The target was a 2Fe-2S ferredoxin from Myxococcia.

Target sequence (residues unprefixed): MQCCVGTGGFMSWQRIEMAKEGENAAPGPPLAPGEKRAVRVGDQELLVLRLGDEYFAVSNRCTHAAWPLTNEPVDGMEIVCTLHGARFDVRDGCPTGGPASKPLASYPIELRDEQLYVRF

Starting antibody Fv (heavy chain H:, light chain L:, each numbered sequentially): VH: QVQLVQSGAEVKKPGSSVKVSCKASGGTFSNYRFHWVRQAPGQGLEWMGGILPSIDHTDYNQRFKGRVTITADESTSTAYMELSSLRSEDTAVYYCARWVFGTDDYYDFDYWGQGTLVTVSS VL: DIVMTQTPLSLSVTPGQPASISCRSSQSLEFDELGSLLHWYLQKPGQSPQLLIYFASNRASGVPDRFSGSGSGTDFTLKISRVEAEDVGVYYCMQETPPSVTFGQGTKLEIK

The two are predicted to dock like this:
């Protein structure tokens, strides 16, 4: 099966609420370089990542065993689930090693006026 | 048909260290998590730690932190466990294992080495 | 640290009769869509441990249907509907929630 790179369906952009409870909005780009954060946008649980100056959005659940990816390590452009070793390219969600065979859902994401927007 | 083959039995003196190897064959190595589990005579199973070789990600049971070092060599598909400052209560069979439990593909991979007896005596 | 407590620690069963083993964790093992991160192993005499049940209730490949697992949260049960001679050994529950892995103390099953 070919790796699926899904961008179909919706055409509308949704703003991602990045502020943690109790945080003041800080000036500048959201997330520190290398930082990732689980967010809920509508009914979707996403993992948002900043790698260098680029942003990526994927489903927050490993496709092998549904383990949350929130606190899992990043190796280059890949998120690595340490439960059993599945790894995925964050650019398109494709599995790149380990026991997973299905991609993470991947979503377009944009930075606008220091706010992040994702499209479903 | 993954096989995990461990190094042979060892007899050690208190205060020394031991390094047990676990060679994996018949499958991929680097992107799977390997575990070390020991069993003292007549006792239950005790997890010592694990490693994901591709990123050298280790986790240790806090009981052993400071005495156990787990490493892997991707070129030989071999995981290692080194236990230092040995005491008589470290006499046990030491197992390596690779388990993978999935929900979507009904794959359940559970592979254990044959065990390595380490005896600590003066 | 998650503590896993098994009861009983020893069980002697007449062949053909049922057996039941309890495992309790000090913390909930529920993980949303994953379900329960609780597994059961059998170690037969002289052998390495073998998987019986994963995610609380799924039988591993080749495990007879007389074995079943149930439970959620902190309380889990392994049942053998009709014990056979080949079922002797020590049964362990195991939790796996990275970075932590913990086994119960084990339950020795013998034939009367």
């Amino acid at each position: 099966m070919q790796c699926c790179v899904g961008t179909g369906g919706f055409m509308s952009w949704q703003r991602i609420e990045m502020a943690k409870e109790g945080e003041n909005a800080a000036p500048g780009p959201p997330l520190a370089p290398g930082e990732k954060r689980a967010v809920r946008v509508g009914d979707q649980e996403l993992l948002v990542l900043r790698l260098g100056d680029e942003y990526f959005a994927v489903s927050n659940r490993c496709t092998h065993a549904a383990w949350p990816l929130t606190n899992e390590p990043v190796d280059g452009m890949e998120i690595v689930c340490t439960l059993h070793g599945a790894r995925f390219d964050v650019r398109d969600g494709c599995p790149t090693g380990g026991p997973a065979s299905k991609p993470l859902a991947s979503y377009p994401i944009e930075l606008r006026d220091e706010q992040l927007y994702v499209r479903f | 048909q993954v096989q995990l083959v461990q190094s042979g039995a060892e007899v050690k003196k208190p205060g020394s260290s031991v390094k047990v190897s676990c060679k994996a064959s018949g499958g991929t190595f680097s992107n799977y998590r390997f575990h070390w589990v020991r069993q003292a005579p007549g006792q239950g199973l005790e997890w010592m730690g694990g490693i994901l070789p591709s990123i050298d990600h280790t986790d240790y049971n806090q009981r052993f932190k400071g005495r156990v070092t787990i490493t892997a060599d991707e070129s030989t598909s071999t995981a290692y466990m080194e236990l230092s400052s040995l005491r008589s209560e470290d006499t046990a069979v030491y197992y390596c294992a690779r388990w993978v439990f999935g929900t979507d593909d009904y794959y359940d991979f559970d592979y254990w080495g044959q065990g390595t007896l380490v005896t600590v005596s003066s | 640290d998650i503590v896993m407590t098994q009861t009983p620690l020893s069980l002697s069963v007449t062949p053909g009769q049922p057996a039941s083993i309890s495992c309790r964790s000090s913390q909930s093992l529920e993980f949303d869509e994953l379900g329960s991160l609780l597994h059961w192993y059998l170690q037969k005499p002289g052998q390495s441990p073998q998987l019986l049940i994963y995610f609380a209730s799924n039988r591993a490949s080749g495990v007879p249907d007389r074995f079943s697992g149930s439970g959620s949260g902190t309380d889990f049960t392994l049942k053998i509907s009709r014990v056979e001679a080949e079922d002797v050994g020590v049964y362990y529950c195991m939790q796996e929630t990275p970075p932590s892995v913990t086994f119960g103390q084990g339950t020795k099953l013998e034939i009367k």

All structures and changes in binding were computed predictions, and none was measured experimentally.

The first mutant combined L to K at position H:52 with P to E at position L:98. The leucine had rested against T82 and G85, and the proline against W67 and L83. The mutant was predicted to bind far worse than the starting design. It could not be placed reliably on the target, perhaps because one or both packing sites tolerated a charge poorly.

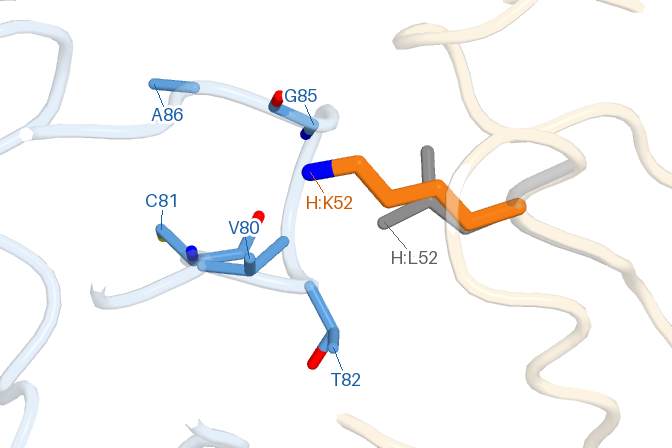
L to K at position H:52, superposed on the earlier pose near T82 and G85, with the old side chain gray, the new one orange and target residues blue. Here and below, any dashes link polar atoms that lie close in one sampled model; the text goes by what most predictions agree on, which may be fewer bonds.

Next, Y to Q at position H:32 accompanied I to M at position H:55. The tyrosine had lain on G98 and P99, and the isoleucine on P73, D75 and V80. The predicted effect was negative. Methionine kept the same partners, whereas glutamine only grazed H84, suggesting that lost tyrosine packing mattered more.

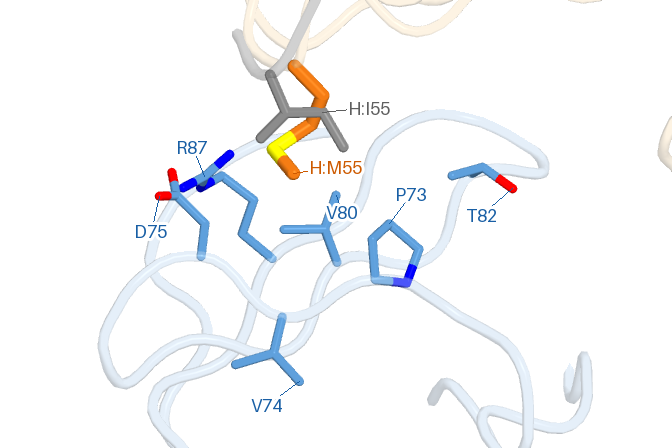
I to M at position H:55, with P73, D75 and V80.

L to T at position H:52 and F to N at position L:31 replaced the leucine on T82 and G85 and a ring on W67. Together they were predicted to destabilize the complex severely. No dependable binding geometry emerged, and either smaller, more polar residue might have given up necessary packing.

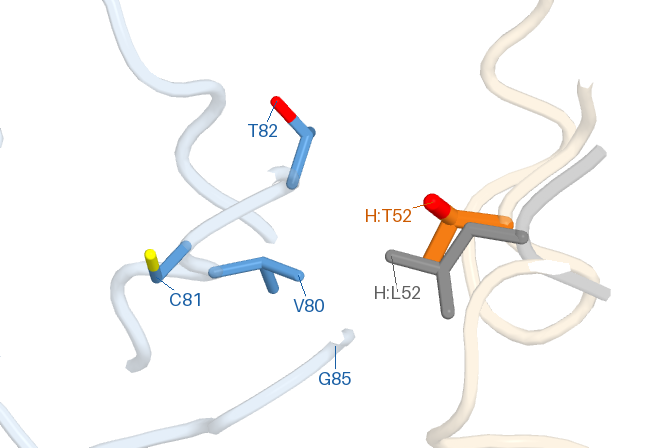
L to T at position H:52, with T82 and G85.

N to S at position H:31 was paired with T to Q at position H:103. The asparagine had touched G97, and the threonine had shared a backbone-to-backbone hydrogen bond with H64. Predicted binding was essentially unchanged, so the starting design remained the running best. Both contacts survived, suggesting that neither needed its original side chain, and H:Y106 reached S101.

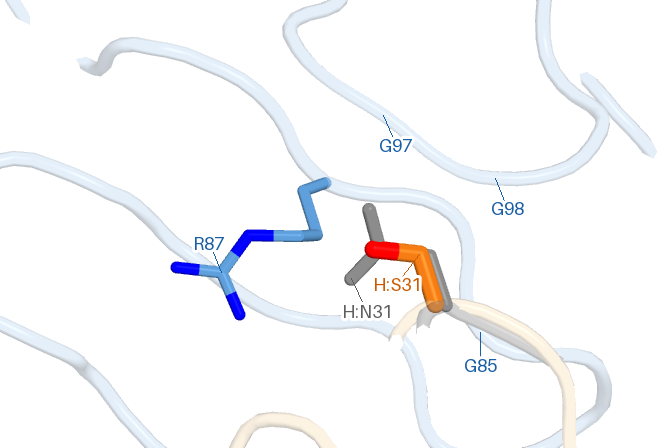
N to S at position H:31, with R87 and G97.

A single mutation, F to L at position L:55, replaced a ring that had only brushed A65. This mutant was predicted to bind better and became the running best. The leucine made no persistent target contact, so any benefit was probably indirect, perhaps through the settling of neighboring loops.

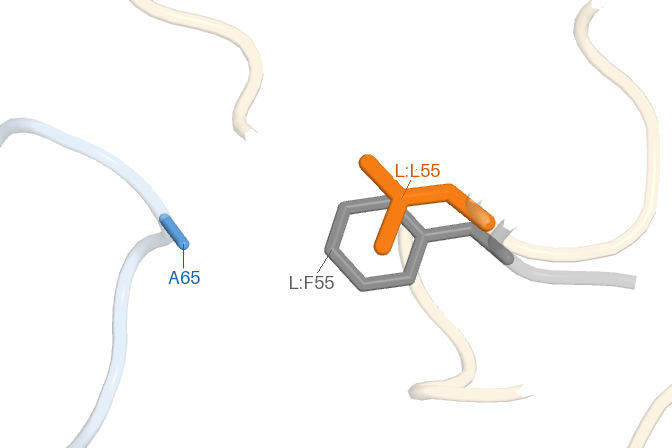
F to L at position L:55, with A65.

On that background, F to Y at position L:31 came with L to I at position L:34. The phenylalanine had by then spanned A65, A66 and W67, while the leucine had no regular target partner. The pair was predicted to destabilize the complex. Tyrosine retained only W67, while isoleucine met A66 and W67, so the two may have competed for the same surface.

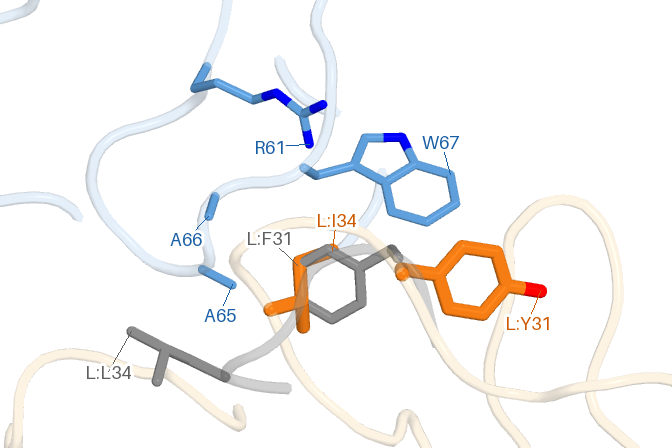
F to Y at position L:31 and L to I at position L:34, with A65, A66 and W67.

Another mutant carried L to Y at position H:52 and F to Y at position H:101. The leucine had contacted T82 and G85, and the phenylalanine backbone had hydrogen-bonded to H84. The predicted effect was strongly negative. The binding orientation became uncertain. A ring at H:52 may have been too bulky, although the mutations were not separated.

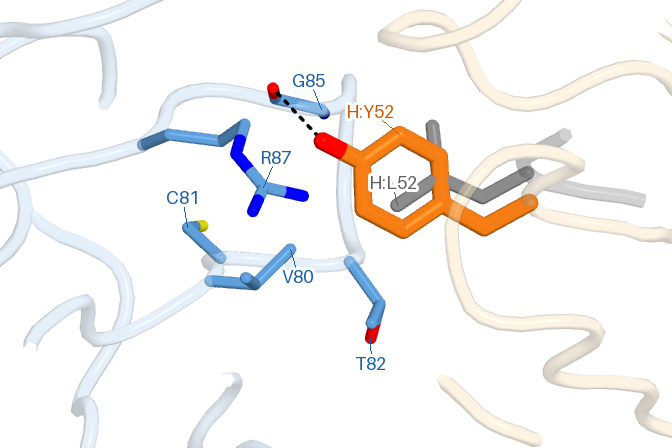
L to Y at position H:52, with T82, G85 and R87.

D to S at position H:105 was tried with F to Y at position L:31. The aspartate had skimmed K102, and the phenylalanine had covered A65, A66 and W67. The predicted effect was neutral, and neither mutation was kept. Serine had no lasting contact, while tyrosine hydrogen-bonded to R61 and lay against A66, W67 and P68. The new contacts may simply have offset those lost.

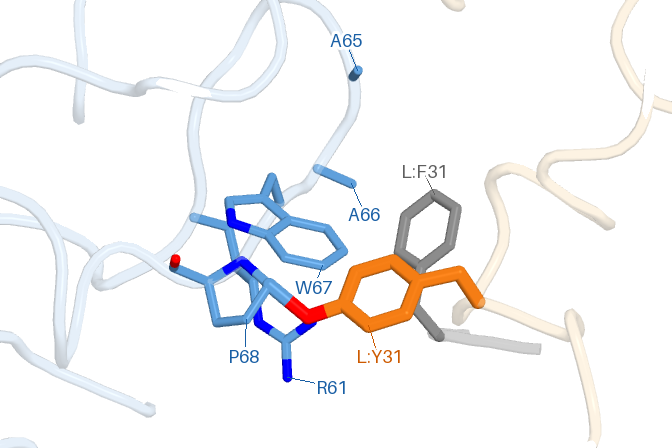
F to Y at position L:31, with R61, A66, W67 and P68.

G to S at position H:102 was combined with E to W at position L:96. The glycine had lightly touched H64 and A65, and the glutamate had packed against L83 and H84, hydrogen-bonding to the latter. This mutant was predicted to bind worse. Serine bonded to the H64 backbone, but tryptophan kept only the packing, and H:R33 and H:V100 lost packing against H84 and P99, respectively. Added bulk or the missing hydrogen bond may have unsettled the H84 region.

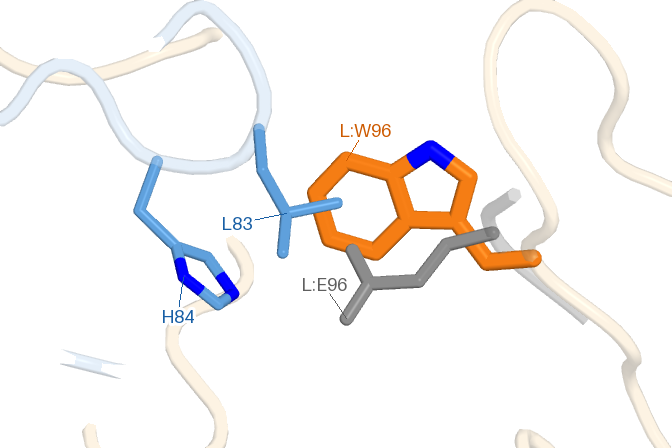
E to W at position L:96, with L83 and H84.

Y to I at position H:32 and L to D at position L:37 altered the tyrosine on G98 and P99 and a leucine on W67 and L83. They were predicted to destabilize the complex. Isoleucine scarcely reached H84, aspartate disengaged, and backbone hydrogen bonds to H64 and H84 disappeared. Lost nonpolar packing at either site plausibly loosened the wider interface.

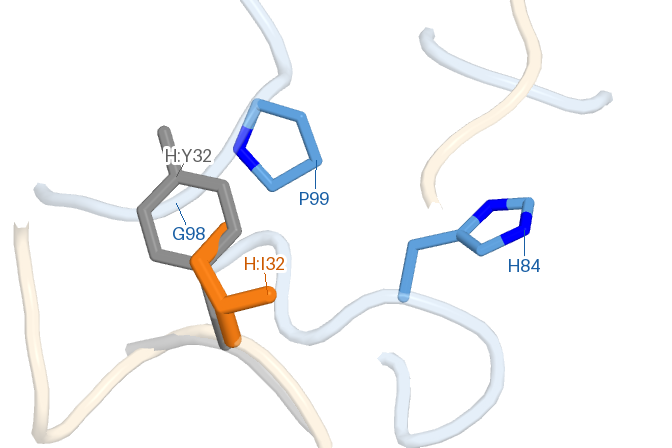
Y to I at position H:32, with H84, G98 and P99.

F to Y at position L:31 was then paired with E to G at position L:33. The ring had rested on A65, A66 and W67, whereas the glutamate had no sustained target contact. The predicted effect was positive, and both mutations entered the running best. Tyrosine hydrogen-bonded to the A65 backbone while keeping A66 and W67, although H:R33 lost its backbone bond to H84. Glycine stayed clear of the target. Because the earlier tyrosine mutants had brought no gain, glycine's flexibility may have helped to position the ring.

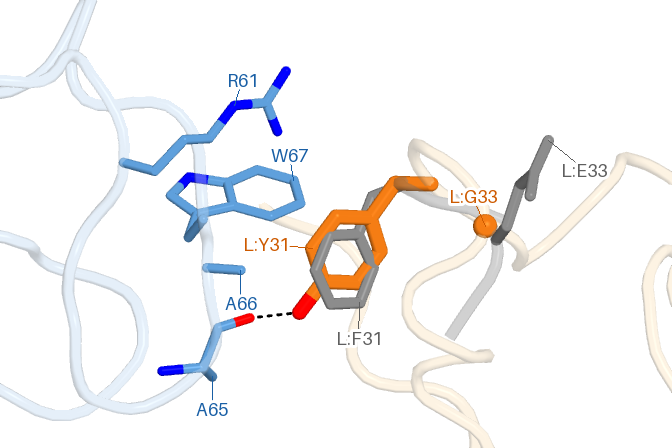
F to Y at position L:31 and E to G at position L:33, with A65, A66 and W67.

F to R at position H:101 came with G to Y at position H:102. The phenylalanine backbone had bonded to H84, and the glycine had grazed H64 and A65. The mutant was predicted to bind much worse than the running best. Tyrosine pressed against H64, arginine only brushed H64 and H84, and the backbone bond between H:T103 and H64 was lost. The new bulk or charge probably displaced the loop.

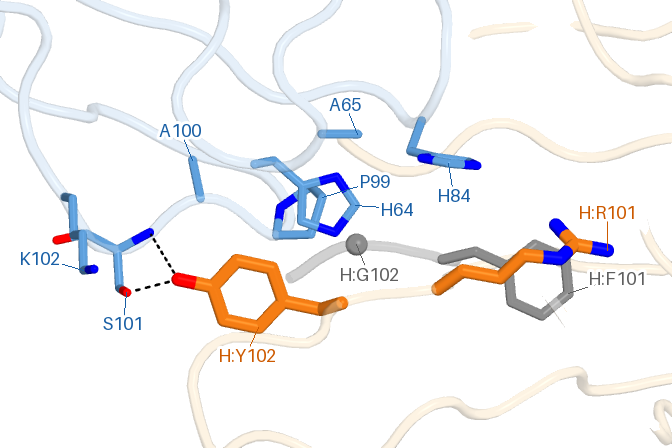
F to R at position H:101 and G to Y at position H:102, with H64, A65 and H84.

L to W at position H:52 changed only the residue lying on T82 and G85. It was predicted to destabilize the complex greatly. No reliable arrangement was found, consistent with a snug site that could not accommodate an indole ring.

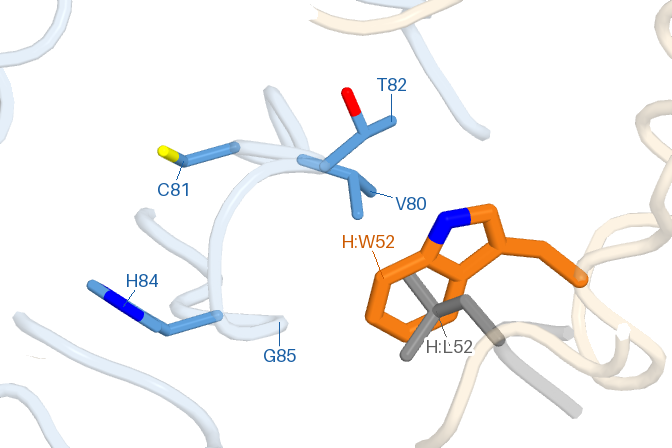
L to W at position H:52, with T82, H84 and G85.

Y to N at position H:106 replaced a residue without a stable target contact. The mutant was predicted to bind about equally well and was not retained. Asparagine also stayed unengaged, suggesting a tolerant position. Elsewhere, H:R33 regained its backbone bond to H84 and L:T97 met W67, without evident benefit.

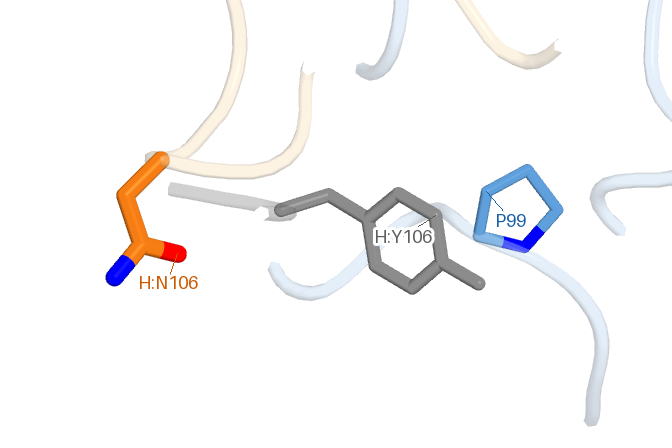
Y to N at position H:106, with P99.

Y to H at position H:32 exchanged the ring covering G98 and P99 for a smaller, more polar one. The predicted effect was markedly negative. Histidine made only glancing contact with H84 and P99, suggesting that this glycine-proline surface needed tyrosine's broader face.

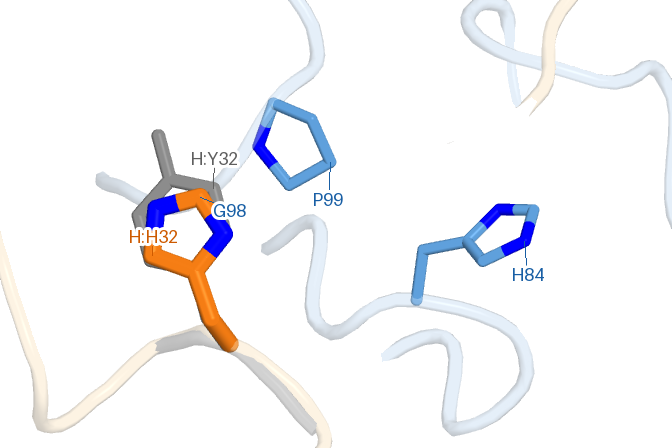
Y to H at position H:32, with H84, G98 and P99.

V to D at position H:100 was combined with F to L at position H:101. The valine had contacted H64, H84 and P99, and the phenylalanine backbone had bonded to H84. The pair was predicted to stabilize the complex and was carried forward. Aspartate kept H84 and P99, while leucine only skimmed H64, A65 and H84. The backbones of H:D100 and H:G102 hydrogen-bonded to H64, H:R33 recovered its backbone bond to H84, and L:T97 reached W67. Better seating of the loop was a plausible cause, but neither mutation could be credited alone.

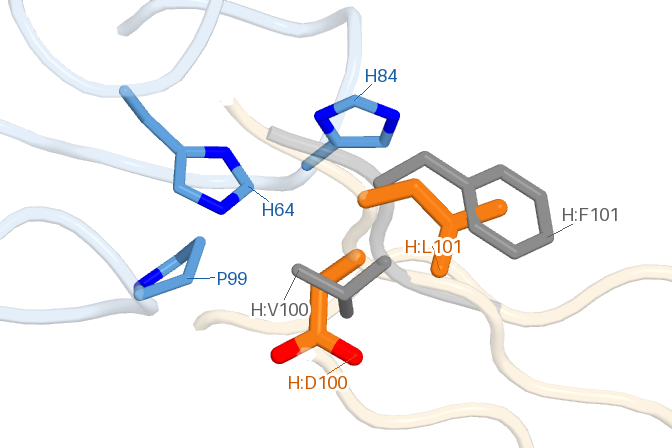
V to D at position H:100 and F to L at position H:101, with H64, H84 and P99.

This mutant was the best overall and was predicted to bind far better than the starting design. It had acquired H:D100, H:L101, L:Y31, L:G33 and L:L55.

Final sequence: VH: QVQLVQSGAEVKKPGSSVKVSCKASGGTFSNYRFHWVRQAPGQGLEWMGGILPSIDHTDYNQRFKGRVTITADESTSTAYMELSSLRSEDTAVYYCARWDLGTDDYYDFDYWGQGTLVTVSS VL: DIVMTQTPLSLSVTPGQPASISCRSSQSLEYDGLGSLLHWYLQKPGQSPQLLIYLASNRASGVPDRFSGSGSGTDFTLKISRVEAEDVGVYYCMQETPPSVTFGQGTKLEIK

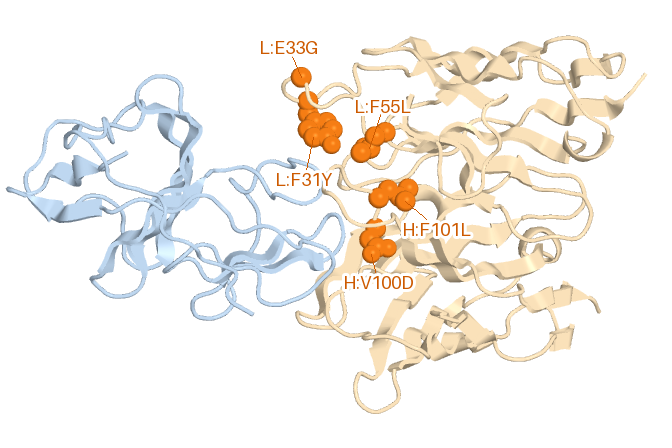
The final complex, with the target pale blue, the binder pale orange and side chains differing from the start as orange spheres.

Overall, the predictions favored a tyrosine at H:32 over G98 and P99 and a medium-sized aliphatic residue, leucine, at H:52 against T82 and G85. They favored nonpolar packing around W67 and L83 from L:L37 and L:P98, a hydrogen-bonding glutamate at L:96 beside H84, and tyrosine at L:31 when paired with glycine at L:33. Around H64, the preferred design relied largely on backbone hydrogen bonds from H:100, H:102 and H:103, with aspartate and leucine together at H:100 and H:101. At the periphery, leucine was preferred to phenylalanine at L:55.

The clearest substitutions to avoid were tryptophan at H:52 and histidine at H:32, and every other mutant altering either position was also predicted to bind worse. Paired mutations argued less conclusively against acidic residues at L:37 or L:98, tryptophan at L:96 and the replacement of glycine at H:102.